# Antibody substitutions against a HicB family protein

The target is a HicB family protein: MKSQKQFTAIYKKSGSWYLAWVEEIPGVNTQGRTLREAKENLREALSLILETNHLLTLSAFGKNKVVRESLSIAA

The starting antibody Fv, with VH and VL each numbered sequentially: VH: EVQLVQSGAEVKKPGESLKISCKGSGYSFAYHATSWVRQMPGKGLEWMGFIVPGFDMINYAPSFQGQVTISADKSISTAYLQWSSLKASDTAMYYCARPGGKYFPNVLDSWGQGTLVTVSS VL: DIQMTQSPSSLSASVGDRVTITCRASQSILLALAWYQQKPGKAPKLLIYAASRLQSGVPSRFSGSGSGTDFTLTISSLQPEDFATYYCQQFFTFVSTFGQGTKVEIK

Folding the sequences together gives this model.
Amino acid sequence: MKSQKQFTAIYKKSGSWYLAWVEEIPGVNTQGRTLREAKENLREALSLILETNHLLTLSAFGKNKVVRESLSIAA
Amino acid sequence: EVQLVQSGAEVKKPGESLKISCKGSGYSFAYHATSWVRQMPGKGLEWMGFIVPGFDMINYAPSFQGQVTISADKSISTAYLQWSSLKASDTAMYYCARPGGKYFPNVLDSWGQGTLVTVSS
Amino acid sequence: DIQMTQSPSSLSASVGDRVTITCRASQSILLALAWYQQKPGKAPKLLIYAASRLQSGVPSRFSGSGSGTDFTLTISSLQPEDFATYYCQQFFTFVSTFGQGTKVEIK
């Protein structure tokens, strides 16, 4: 397996919603009504814009990558 | 069900101010992006910026930063595009638009009908 | 700022022709590309997102391909309703850009 790409997820909360984006590719972004939903949606969005001829799964991110996440809580 | 309804056409003179509107319905307006797109007569599309009101998030294309103001009023589900001093070069069709899916605020699948702004002496 | 350059600026074609439009990004945008169709006096219509994913309700004669910097929109068999201007758009960053457009005209 070649070198793995590492991406940084950013989360921002406002009211009952979460905004999420990939710091390196901010056009990959989503929102969710829970942090879990936002994380799931963000992983799906990221996989859509990475090369589709390489099947990317949640297991590929979980097994071979360290996803560093930041959580920002808006007052 | 998703609709974006824009304010009517405007005829203005250089130096005048203007604020045009885009009312969104059928979705959670405050937590979805609303984008503005300019099209000058006979020209292509130009992305101007977006706002996500519930996250206090606004992004402008560099050429429009400081030239226009994007804002919103969440209580009436309305986004705005505003000029403090119009120029003749602001003559254009202005569209608002939003993403239709749960991803990619700049992938625009729902569009308003457009607001024609004419600025002439 | 990521520049998007379309080619050609215009083309003439007949009903039934295979039409190919290209779009080049000034830097790699992976698959973060969308295609739009616009007819005179109308708002643009989304055709394709994520380079190759067909938007719901768009005819299967439209297809998108490419990744990185070079992208292609193909209409496999041009129909009378396909005479329009086509735009590519990058959504790789929060600051998006459109290509300058490609006008497809009847020959």

All structures and binding effects described here are predicted by computation; none is measured in a laboratory.

1. What does leucine in place of VH Gly100 do? The variant is predicted to bind far worse. This CDR-H3 glycine has no steady contact with the target, and the variant cannot be placed reliably, so contacts do not explain the loss. The loop may need glycine's small size or backbone freedom.

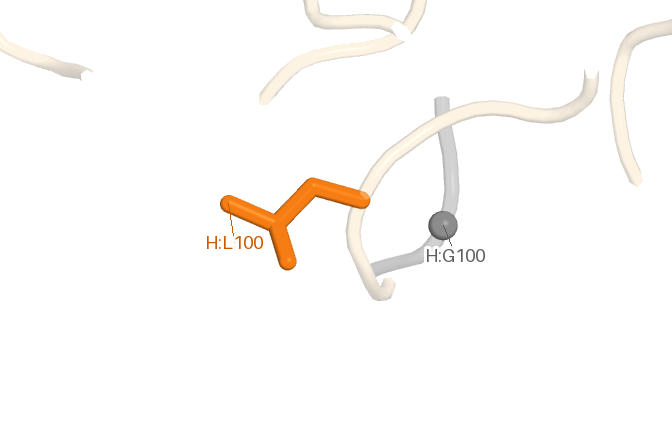
Leucine in place of VH Gly100, with the old side chain gray and the new one orange; target residues, blue in these close-ups, are too distant to appear here. Only one of the repeated predictions is pictured each time, with dashes for its possible hydrogen bonds; the text follows the consensus of the predictions, so the two can differ.

2. How does tyrosine fare in place of VL Phe91? It comes out far behind in the prediction. The CDR-L3 phenylalanine rests against the target's helical Ile49, while the variant has no dependable binding geometry. Tyrosine adds only a hydroxyl, which suggests a spot with little tolerance for extra bulk or polarity.

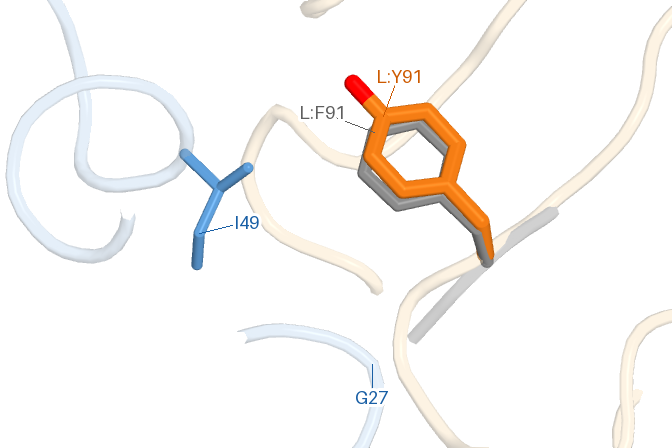
Tyrosine in place of VL Phe91, overlaid on the earlier pose, with target Gly27 and Ile49.

3. And leucine in place of VL Phe91? This is also a much poorer predicted binder, with an uncertain pose. Leucine is hydrophobic but smaller and branched, so the fit against the target's Ile49 probably depends on phenylalanine's shape as well as its nonpolar character.

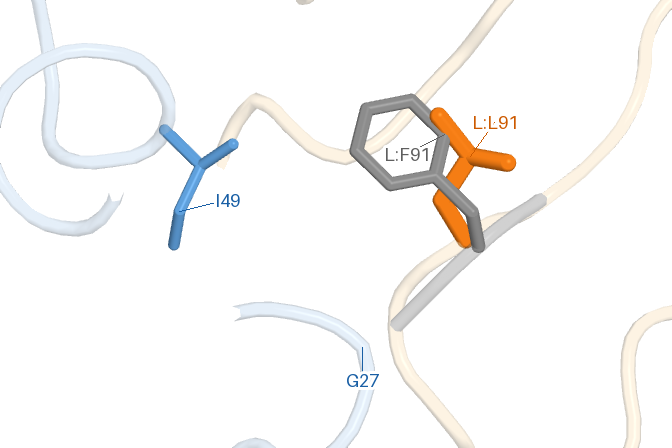
Leucine in place of VL Phe91, overlaid on the earlier pose, with target Gly27 and Ile49.

4. What happens with alanine in place of VL Thr93? The substitution is predicted to be very damaging. Threonine only grazes the target's Pro26 and Gly27, too little to account for the loss, and the variant's placement is unresolved. Threonine may instead help shape CDR-L3.

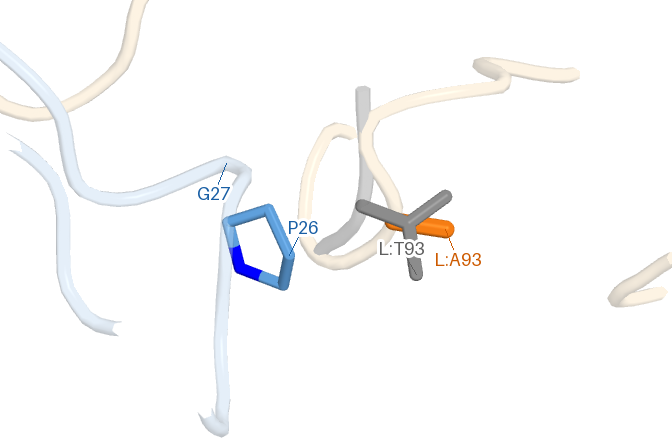
Alanine in place of VL Thr93, overlaid on the earlier pose, with target Pro26 and Gly27.

5. What about asparagine in place of VL Arg53? A much weaker binder is expected. The CDR-L2 arginine lies against the target's helical Leu48, and no trustworthy complex emerges without it. Arginine's long stem can serve as a nonpolar surface, which the short asparagine probably cannot supply.

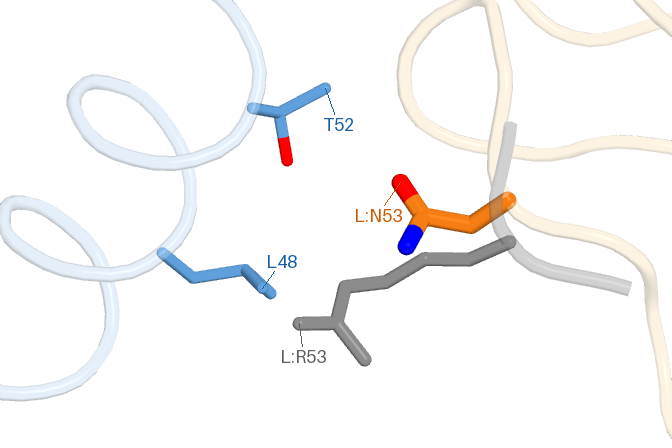
Asparagine in place of VL Arg53, with target Leu48 and Thr52.

6. How does aspartate do in place of VH Tyr103? It falls far behind in the prediction. This CDR-H3 tyrosine lies along the target's helix at Asn41, Glu44, Ala45 and Leu48, and hydrogen-bonds to Glu44. The variant's pose is uncertain, but a negative charge beside that glutamate is a plausible cause.

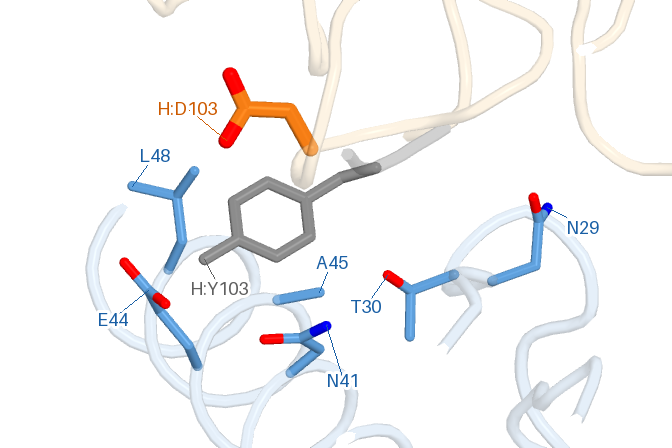
Aspartate in place of VH Tyr103, with target residues including Asn41, Glu44, Ala45 and Leu48.

7. What follows from asparagine in place of VL Phe94? Predicted binding is far worse. The CDR-L3 phenylalanine meets the target's Trp21 and Pro26, whose rings make natural partners for an aromatic side chain. The variant lacks a reliable pose, and a small polar amide presumably suits this patch poorly.

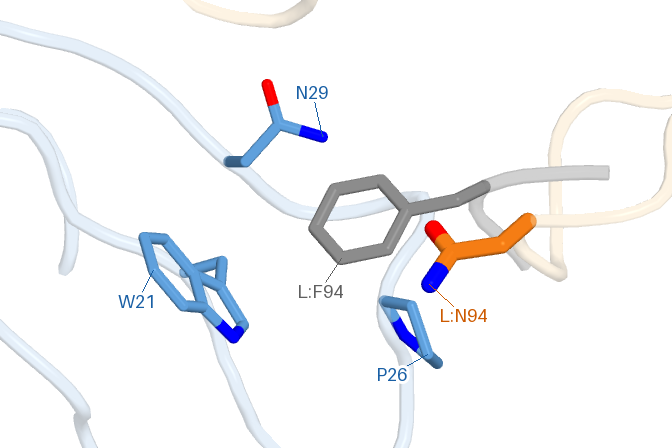
Asparagine in place of VL Phe94, with target Trp21, Pro26 and Asn29.

8. Does leucine in place of VL Phe94 behave differently? It too is a far poorer predicted binder and cannot be positioned with confidence. Hydrophobicity alone seems insufficient beside the target's Trp21 and Pro26, where a flat face may fit better.

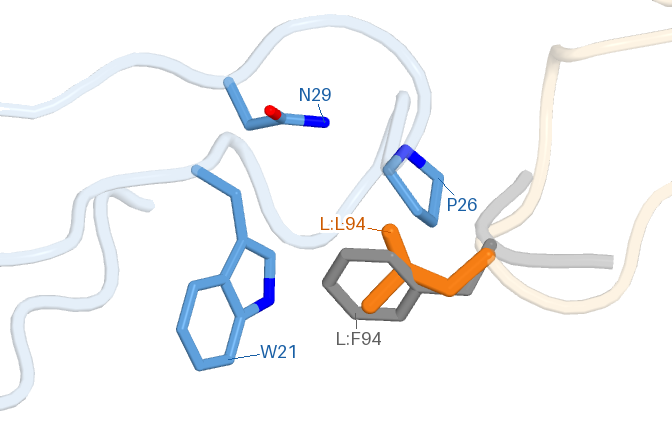
Leucine in place of VL Phe94, with target Trp21, Pro26 and Asn29.

9. What does histidine in place of VH Tyr103 bring? It is predicted to be tolerated, about level with the running best, and is not kept. Histidine preserves the contacts with the target's Asn41, Glu44 and Ala45, including a hydrogen bond to Glu44. It loses Leu48 but touches and hydrogen-bonds to Thr30, apparently an even trade.

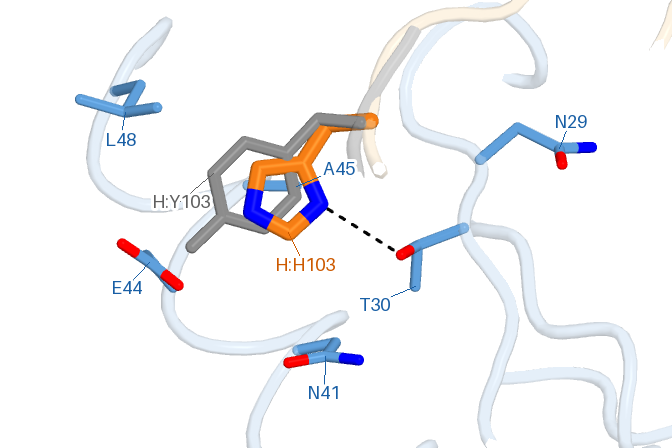
Histidine in place of VH Tyr103, with target residues including Thr30, Asn41, Glu44 and Ala45.

10. How does methionine fare in place of VL Phe92? The variant is expected to be a much weaker binder, and its pose is unsettled. The phenylalanine contacts the target's Ile25 and forms a backbone-to-backbone hydrogen bond with Gly27. Methionine could make the same bond, so the rigid ring may be what holds this part of CDR-L3 in position.

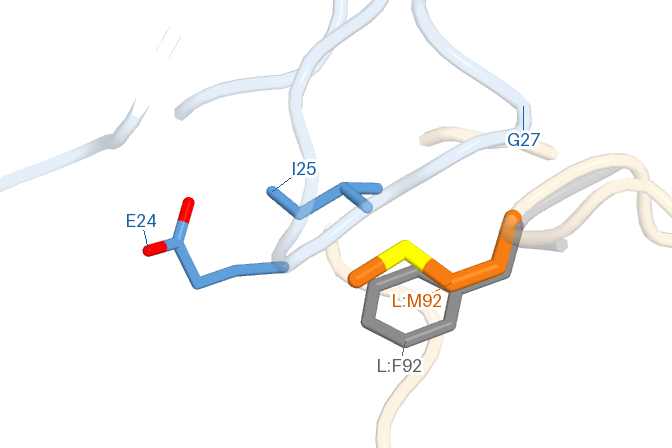
Methionine in place of VL Phe92, overlaid on the earlier pose, with target Glu24, Ile25 and Gly27.

11. What about isoleucine in place of VL Thr93? It comes out far behind in the prediction, with no dependable pose. Threonine's faint contact with the target's Pro26 and Gly27 again explains little. Isoleucine keeps the branching but, like alanine, lacks the hydroxyl, which may matter within the antibody.

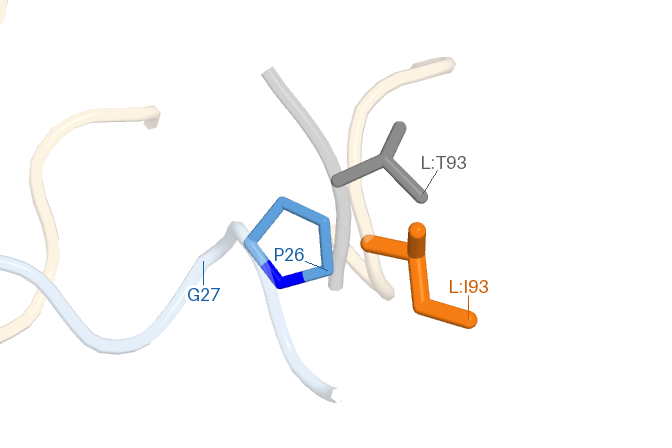
Isoleucine in place of VL Thr93, with target Pro26 and Gly27.

12. What happens with phenylalanine in place of VH Met57? The variant is predicted to bind better and becomes the running best. In CDR-H2, methionine contacts the target's Leu19, whereas phenylalanine reaches both Leu19 and Trp21 on the same strand. Broader coverage of this nonpolar surface seems to outweigh the loss of VH His32's hydrogen bond to target Gln31.

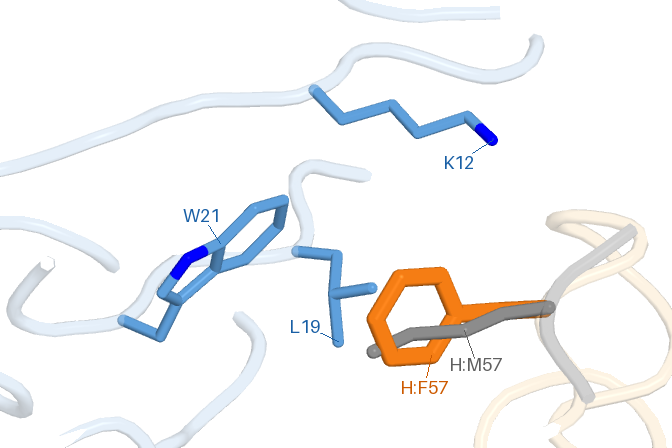
Phenylalanine in place of VH Met57, with target Lys12, Leu19 and Trp21.

13. With VH Phe57 carried forward, how does aspartate do in place of VL Phe94? It is a poorer predicted binder than the running best. Aspartate still touches the target's Pro26 but loses Trp21, as might be expected of a short, charged side chain. Elsewhere, VH Phe55 loses its packing against target Lys12, and VH Phe104 its backbone-to-backbone hydrogen bond with target Asn29.

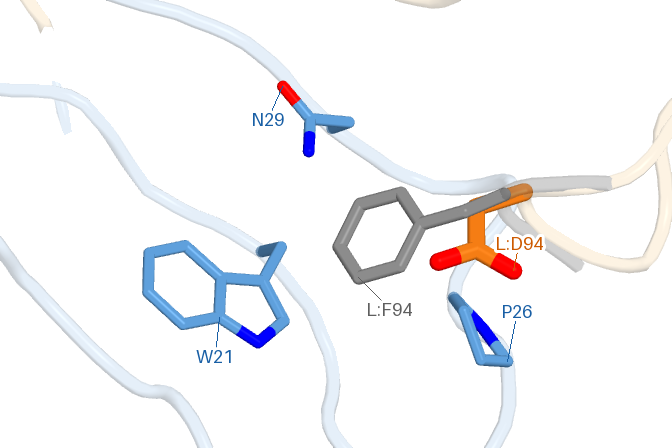
Aspartate in place of VL Phe94, with target Trp21, Pro26 and Asn29.

14. And tyrosine in place of VL Phe94? It comes out behind in the prediction. Tyrosine keeps the contacts with the target's Trp21 and Pro26 and adds a hydrogen bond to Trp21, so the local contacts do not explain the decline. VH Phe55 again loses its packing against target Lys12, hinting that the hydroxyl may shift the overall fit.

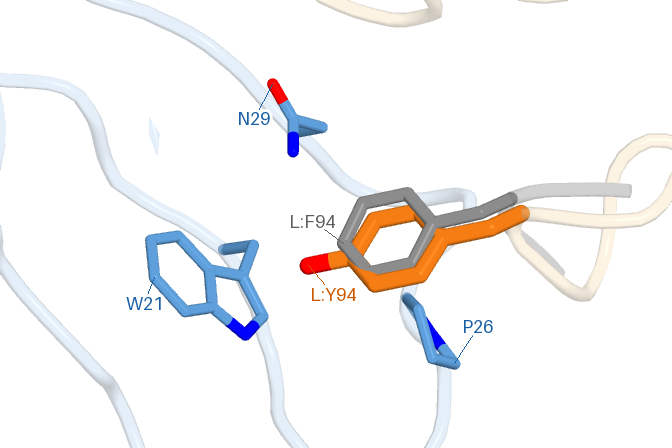
Tyrosine in place of VL Phe94, with target Trp21, Pro26 and Asn29.

15. What does phenylalanine in place of VH Pro105 do? It is predicted to be highly advantageous and joins VH Phe57 in the running best. The CDR-H3 proline touches only the target's Asn29. Phenylalanine spreads across Leu19, Asn29 and Thr30, and its backbone hydrogen-bonds to Asn29. Both the larger surface and the backbone NH, which proline lacks, could contribute. VH Ser28, His32 and Tyr103 also gain contacts with target Trp17, Gln31 and Thr30, respectively, while VH Phe55 loses its backbone hydrogen bond to target Lys12.

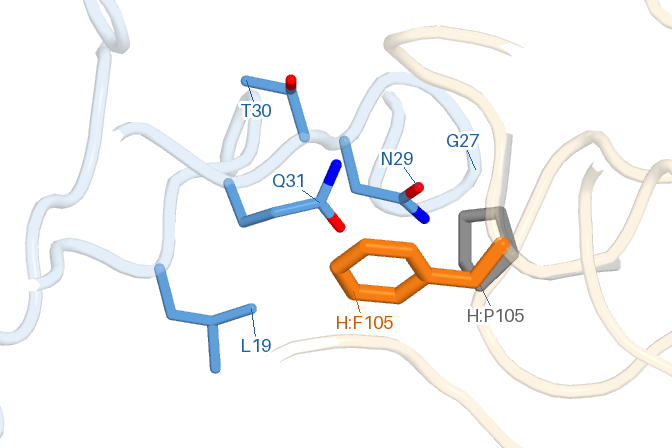
Phenylalanine in place of VH Pro105, with target residues including Leu19, Asn29 and Thr30.

16. How does isoleucine fare in place of VH Tyr103? Predicted binding is about unchanged, and the running best keeps tyrosine. Isoleucine retains the target's Asn41 and Ala45 but gives up Thr30, Leu48 and Glu44, hydrogen bond included. In possible compensation, VH Phe55 regains its backbone hydrogen bond to target Lys12 and VL Leu31 picks up target Glu51. Neither a ring nor the bond to Glu44 appears essential here.

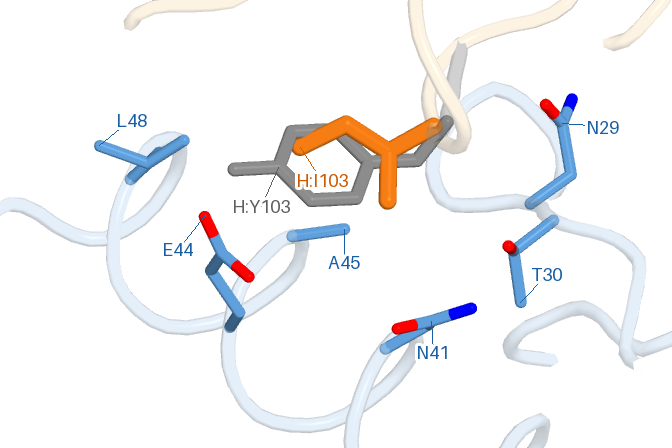
Isoleucine in place of VH Tyr103, with target residues including Asn41, Glu44, Ala45 and Leu48.

The best design overall has phenylalanine in place of both VH Met57 and VH Pro105. Its interface is modelled with confidence, and it is predicted to bind far better than the starting antibody: VH: EVQLVQSGAEVKKPGESLKISCKGSGYSFAYHATSWVRQMPGKGLEWMGFIVPGFDFINYAPSFQGQVTISADKSISTAYLQWSSLKASDTAMYYCARPGGKYFFNVLDSWGQGTLVTVSS VL: DIQMTQSPSSLSASVGDRVTITCRASQSILLALAWYQQKPGKAPKLLIYAASRLQSGVPSRFSGSGSGTDFTLTISSLQPEDFATYYCQQFFTFVSTFGQGTKVEIK

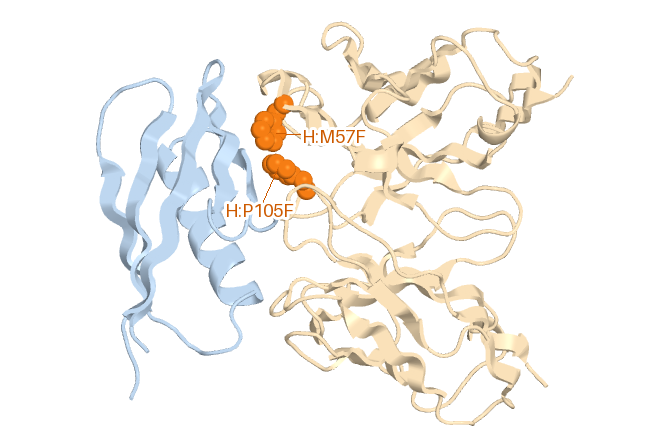
The final complex, with the target pale blue, the antibody pale orange and the substituted side chains as orange spheres.

For this target, the predictions favor aromatic coverage of the strand surface around Leu19, Trp21 and Asn29. Phenylalanines at VH 57 and 105 both reach the target's Leu19, as does VH Phe55, which also covers target Lys12 and Trp17. Next to the target's helix, VH Phe104 contacts Ala45, Leu48 and Ile49 while pairing its backbone with Asn29, and VH Lys102 forms a salt bridge with Glu44. VH 55, 102 and 104 are never varied, so their importance is inferred from contacts alone.

In VL, the predictions favor keeping phenylalanine at 91 against target Ile49, at 92 against target Ile25, and at 94 against target Trp21 and Pro26, along with the long Arg53 over target Leu48. VH 103 is more forgiving and accepts tyrosine, histidine or isoleucine. The changes they disfavor are aspartate beside the target's Glu44, replacing the CDR-L3 phenylalanines even with tyrosine or other hydrophobic residues, and disturbing VH Gly100 or VL Thr93, which seem to matter despite having little contact with the target.